# Minibinder design review: Sphingomonas DUF4402

The target is a DUF4402 domain-containing protein from Sphingomonas.

Target sequence: MGPLRTFPFLAALAVLPAAAGAQQLPRQSATPRAVASTALIFPLTLVTRGNLDFGLVASTGAGTVVINPNTNALTTTGLVTSLGGNPRPASFVGAARSASVVIIRIPKSSITIRRAGGTETMVVRDFTLQGQDKRTLARMEAFDFNVGATLVVAAGQAEGVYSGEFDVTVQYP

Starting binder: DDVTIELVEKDGIWYLTAIWDDDNDYSKEILNFIMDLALELFDPEKYSFEPTVTNEDGKLKFTTTIEKQ

Predicted starting complex, target first:
Amino acid sequence: MGPLRTFPFLAALAVLPAAAGAQQLPRQSATPRAVASTALIFPLTLVTRGNLDFGLVASTGAGTVVINPNTNALTTTGLVTSLGGNPRPASFVGAARSASVVIIRIPKSSITIRRAGGTETMVVRDFTLQGQDKRTLARMEAFDFNVGATLVVAAGQAEGVYSGEFDVTVQYP
Amino acid sequence: DDVTIELVEKDGIWYLTAIWDDDNDYSKEILNFIMDLALELFDPEKYSFEPTVTNEDGKLKFTTTIEKQ
Repeated sequence: MGPLRTFPFLAALAVLPAAAGAQQLPRQSATPRAVASTALIFPLTLVTRGNLDFGLVASTGAGTVVINPNTNALTTTGLVTSLGGNPRPASFVGAARSASVVIIRIPKSSITIRRAGGTETMVVRDFTLQGQDKRTLARMEAFDFNVGATLVVAAGQAEGVYSGEFDVTVQYP
Repeated sequence: DDVTIELVEKDGIWYLTAIWDDDNDYSKEILNFIMDLALELFDPEKYSFEPTVTNEDGKLKFTTTIEKQ
């Protein structure tokens, strides 16, 4: 159960005279919500198809839950057991307007998820990307990828529904 | 299985739209199919494309404008 992600993007325009022969494309990221930003970016669109979901987890002590973005497999360590609930990696699909190279960026540091109606937290770390982060597109075409991670369950973790947000961006080099 | 596709022209600009359920495991294939269709119907050396994909109420929607350069 993950929330919709929105955040502002700023695009820098490199304006080159026609005779310069070199043109730097603005860095572009896709987001579901428009923000005040400076305007000259090539369209690159990305939507989520599914949230990262660790499913239903039972614990009698500390442990982890790992979701593999390539196989969708869930594994556990320590005193943690999966009870199902349709665990799955986060899933994304995008489209690029033309032949290009795109770079997928996933979090390099951990995030915190919070218990609904409480202050208790858990850590999600070690985000993993399906396949390579650099994708070469031959034309206007789609690309997709999954993102997995590791949920850390503490001993005595309070029972409840935990949720949080993380950033995924796709950009031109 | 249920992909709705529409191609409409207004004022010299074409709009190609496809809509399908967001729980369809074939979303990448559907996107590539509709983009292939656009490239078959419109020469990319003569036309520009502005593709977008959005999620609206549990359905994915692809749209591109197609405009002569």

All structures and binding changes here are computed predictions, not laboratory observations.

## 1. D23G

Predicted affinity for D23G falls below that of the starting design, which remains the current lead. Binder loop residue D23 has no lasting contact with the target, and the mutant cannot be placed reliably, so contacts do not explain the loss. Glycine may make the loop too flexible.

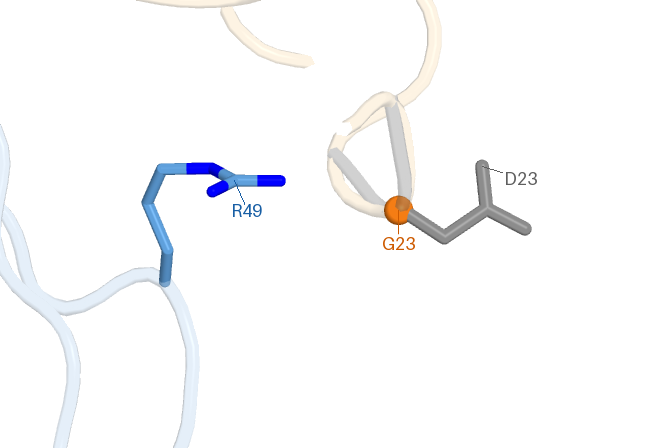
D23G overlaid on the earlier pose near target R49, with the old side chain gray, the new one orange and target residues blue. In every panel, a dashed line is a polar contact in that particular model; the text counts only contacts that most of the models share.

## 2. K28Q and T54Y

K28Q with T54Y is expected to weaken binding. K28, in binder helix 1, lies against target A142 and forms a salt bridge with D144, while T54, in binder strand 3, only grazes target V47. The mutant has no dependable bound structure. Losing the lysine's charge is a plausible cause, but the bulky tyrosine could also contribute.

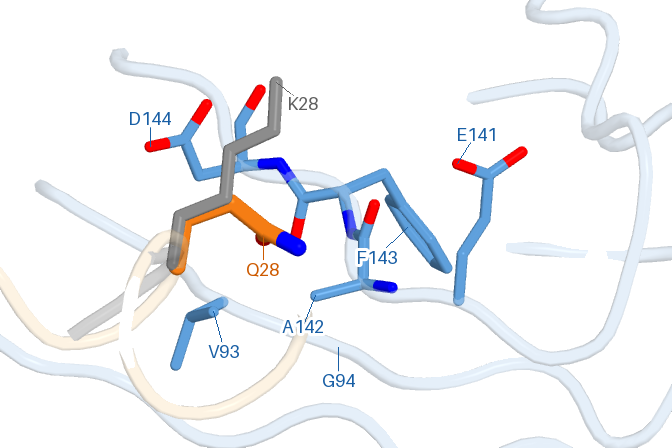
K28Q overlaid on the earlier pose, with target A142, F143 and D144.

## 3. N32V

The N32V mutant is predicted to bind worse. N32, in binder helix 1, rests on target A142 and hydrogen-bonds to its backbone. With valine, the binder's placement becomes uncertain. Valine's side chain cannot make that bond and suits helices poorly, and either drawback may matter.

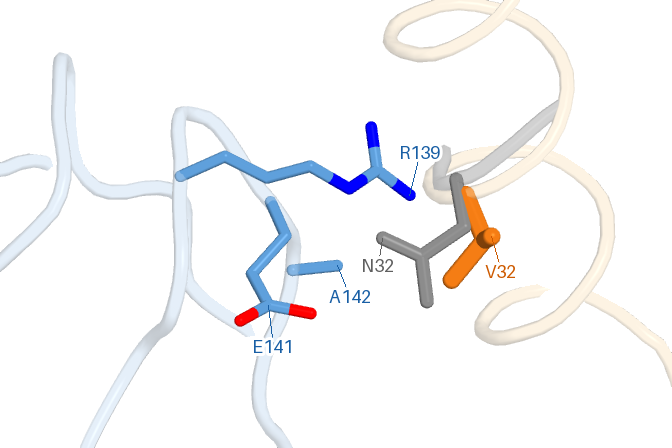
N32V overlaid on the earlier pose, with target R139, E141 and A142.

## 4. N32E and E50G

Combining N32E and E50G gives a predicted affinity loss. The mutations replace the amide bonded to target A142 and remove strand 3's salt bridge to target R97, and no reliable complex emerges. The new glutamate may also repel target E141, though these effects cannot be separated.

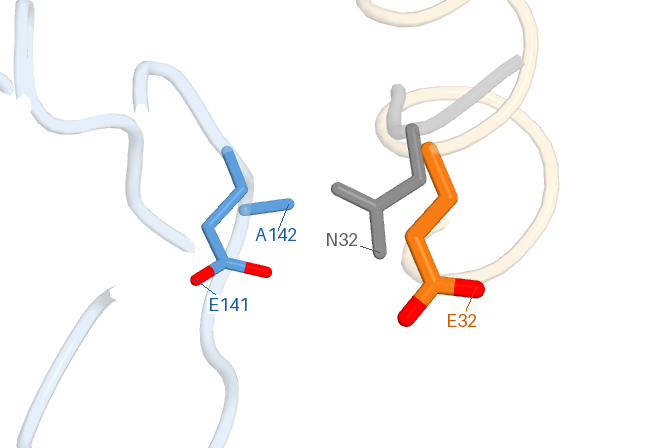
N32E overlaid on the earlier pose, with target E141 and A142.

## 5. N32F

With N32F, computed affinity diminishes versus the current lead. Phenylalanine offers more surface but no side-chain hydrogen bond to target A142, and the binding mode is again unresolved. Together, the replacements at binder position 32 suggest that a compact, neutral amide suits this stretch of target backbone.

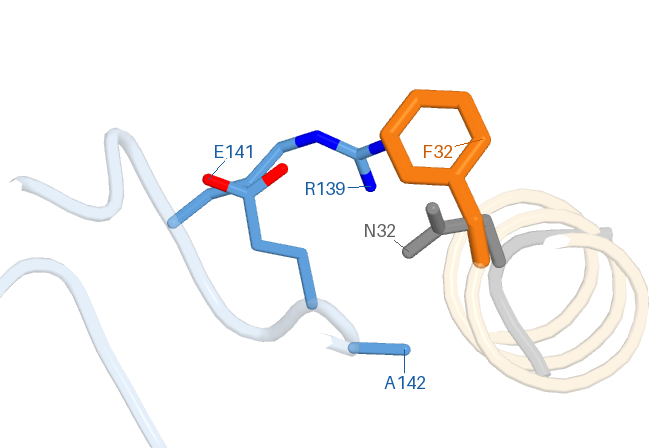
N32F overlaid on the earlier pose, with target R139, E141 and A142.

## 6. D22A and T54I

D22A with T54I is expected to improve binding greatly, and both mutations enter the current lead. Binder loop residue D22 only brushes target R49, whereas A22 makes a backbone hydrogen bond to it. I54, like the threonine before it, hardly reaches target V47.

Elsewhere, binder D25 gains a salt bridge to target R49, binder K28 meets target F143, and binder F49 adds a backbone hydrogen bond to target R97, while binder L39 leaves target R139. Alanine may let the loop settle around the arginine, and isoleucine may steady the strand, but neither can be credited alone.

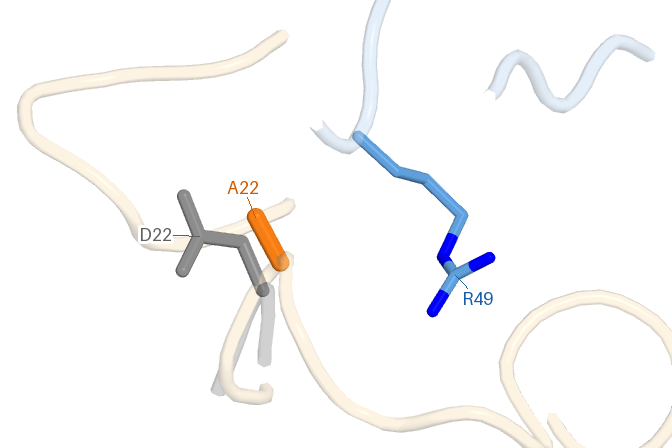
D22A beside target R49.

## 7. E50D and L60Y

The mutant carrying E50D and L60Y binds worse in the prediction. The shorter D50 loses the salt bridge to target R97. In binder strand 4, Y60 keeps leucine's contact with target V47 and adds a hydrogen bond to the backbone of T48. However, binder A22, N24 and D25 lose their bonds to target R49. The larger ring may displace that loop, although its effect is not isolated.

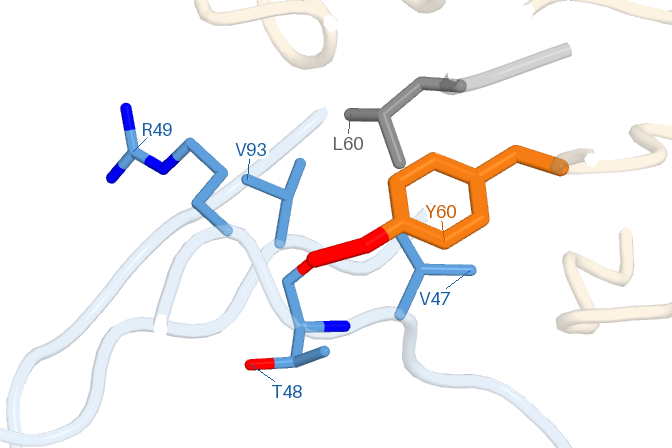
L60Y with target V47, T48, R49 and V93.

## 8. M35I and E50G

M35I plus E50G brings a large predicted affinity loss. M35, in binder helix 1, spreads across target A95, M140, E141 and A142, while the shorter, branched isoleucine reaches only M140 and E141. Binder G50 also gives up the salt bridge to target R97. Poorer packing and a looser strand could both contribute.

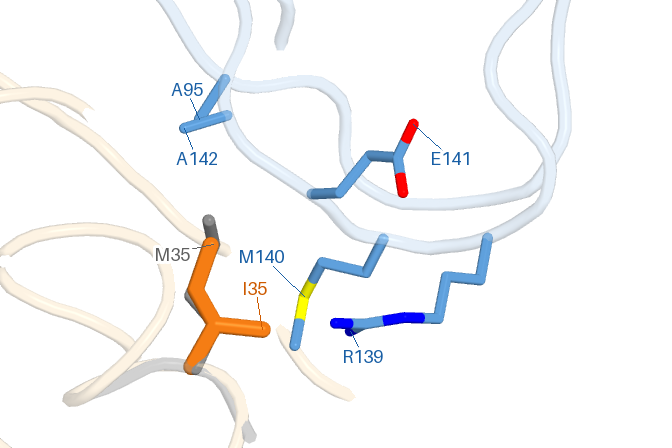
M35I with target A95, M140, E141 and A142.

## 9. F49I

F49I roughly retains the current lead's predicted affinity and is not carried forward. F49, in binder strand 3, touches target M140 and makes a backbone hydrogen bond to R97, whereas isoleucine holds no persistent contact. Binder V53 also loses its backbone bond to target T45, while binder A22 gains packing against target R49. The phenylalanine's contacts appear dispensable, or are compensated elsewhere.

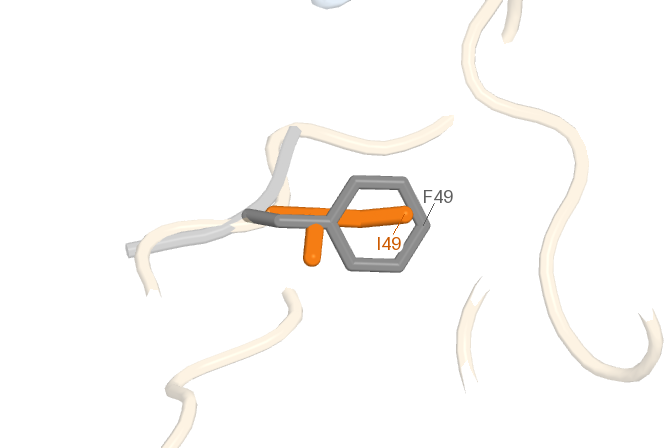
F49I with the old binder overlaid on the new pose and no target residue near enough to draw.

## 10. L60R

L60R is expected to weaken binding severely. Binder L60 makes a hydrophobic contact with target V47, and the arginine mutant finds no convincing placement. A long, charged side chain is probably a poor match for that valine, particularly with positively charged target R49 nearby.

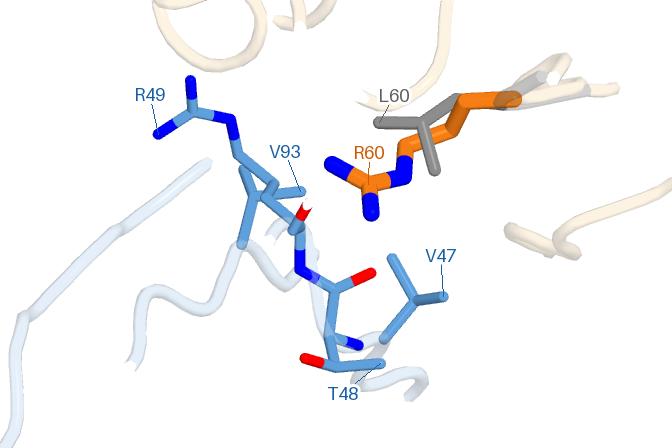
L60R overlaid on the earlier pose, with target V47, T48, R49 and V93.

## 11. D23Y

The D23Y mutant is modelled to bind about equally well, so the current lead stands. Binder D23 now makes a backbone hydrogen bond to target R49, which tyrosine preserves while also leaning on target G50 and R88. Among other shifts, binder D25 and S27 lose their bonds to target R49, possibly cancelling the benefit of the added packing.

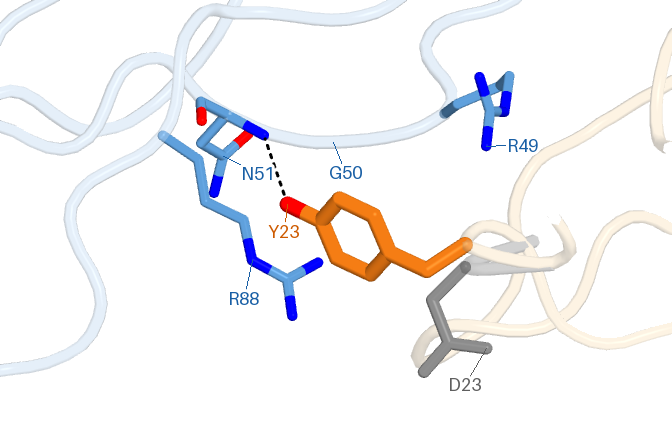
D23Y with target R49, G50, N51 and R88.

## 12. K28I and N55L

Pairing K28I with N55L leads to a steep loss of predicted affinity. Binder I28 still covers target A142, F143 and D144 but cannot form the salt bridge. N55, in binder strand 3, contacts target V47 and hydrogen-bonds to the backbone of T48, whereas leucine merely skims both. Binder D25 and S27 also release target R49. Hydrophobic surface seems a poor substitute for these polar bonds, though each mutation's share is unknown.

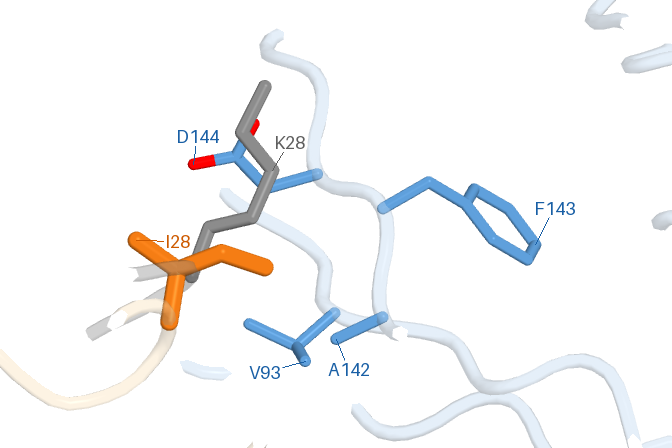
K28I with target V93, A142, F143 and D144.

## 13. E50F

Computed affinity for E50F drops far below that of the current lead. The mutation removes the binder's salt bridge to target R97, and the bound arrangement becomes uncertain. The loss may reflect the missing negative charge near that arginine, a poorly accommodated ring, or both.

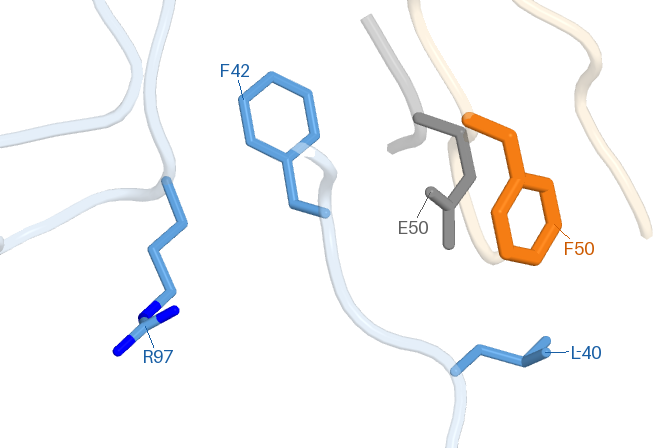
E50F with target L40, F42 and R97.

## 14. S48D

S48D is expected to improve binding substantially and joins the current lead. At this position in binder strand 3, serine and aspartate alike make only glancing contact with target R97. Binder P44 gains contact with target R139, while binder D36 and E50 lose their salt bridges to target R139 and R97, respectively, and binder N55 leaves target V47. These contacts do not readily explain the gain. Longer-range attraction between the added acid and target R97 is one possibility.

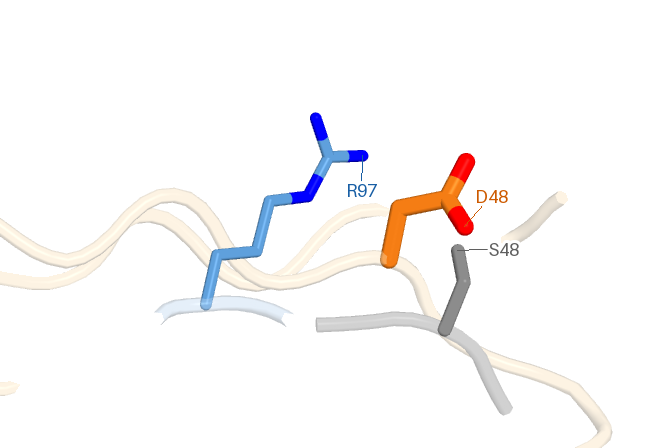
S48D beside target R97.

## 15. M35F

The M35F mutant is predicted to bind far worse. Phenylalanine touches the same target residues as methionine (A95, M140, E141 and A142), but binder V53 loses its backbone hydrogen bond to target T45. The rigid ring may shift the binder where flexible methionine adapts to the surface.

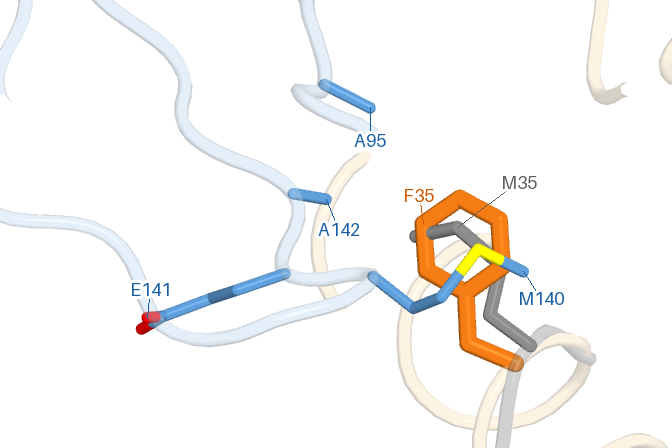
M35F with target A95, M140, E141 and A142.

## The final design and what the target wants

The best design carries D22A, S48D and T54I, and its predicted binding is far better than that of the start, with a confidently modelled interface.

Final binder: DDVTIELVEKDGIWYLTAIWDADNDYSKEILNFIMDLALELFDPEKYDFEPTVINEDGKLKFTTTIEKQ

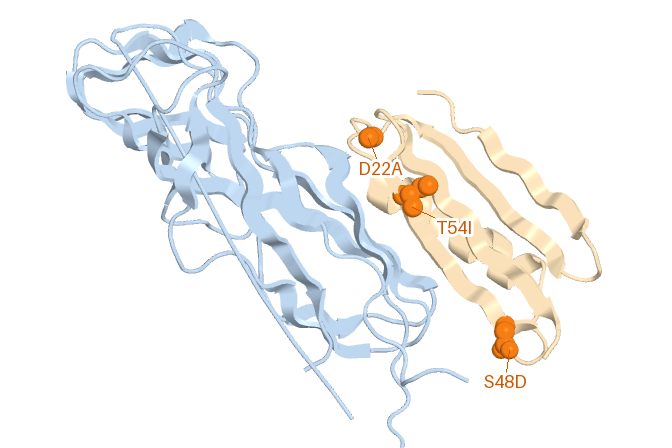
The final complex, with the target pale blue, the binder pale orange and side chains that differ from the start as orange spheres.

In the binder's helix, the predictions favor flexible methionine at 35 across target A95 and M140 to A142, and asparagine at 32 for the A142 backbone. Lysine at 28 suits target D144, although the evidence comes only from paired mutations. Binder L31 and L39 add hydrophobic contact but are untested.

On the binder's strands, they favor leucine at 60 against target V47, with binder V53 and N55 hydrogen-bonding to target T45 and T48. They also favor acids at binder positions 48 and 50, near target R97, even though neither forms a salt bridge in the final model.

Target R49 is held by the backbone of binder residues 22 to 24, together with binder D25 and S27. Alanine at 22 and isoleucine at 54 are favored as a pair, while tyrosine at 23 and isoleucine at 49 are tolerated.

The predictions argue against glycine at binder position 23, hydrophobic replacements at 32, phenylalanine at 35 or 50, and arginine at 60.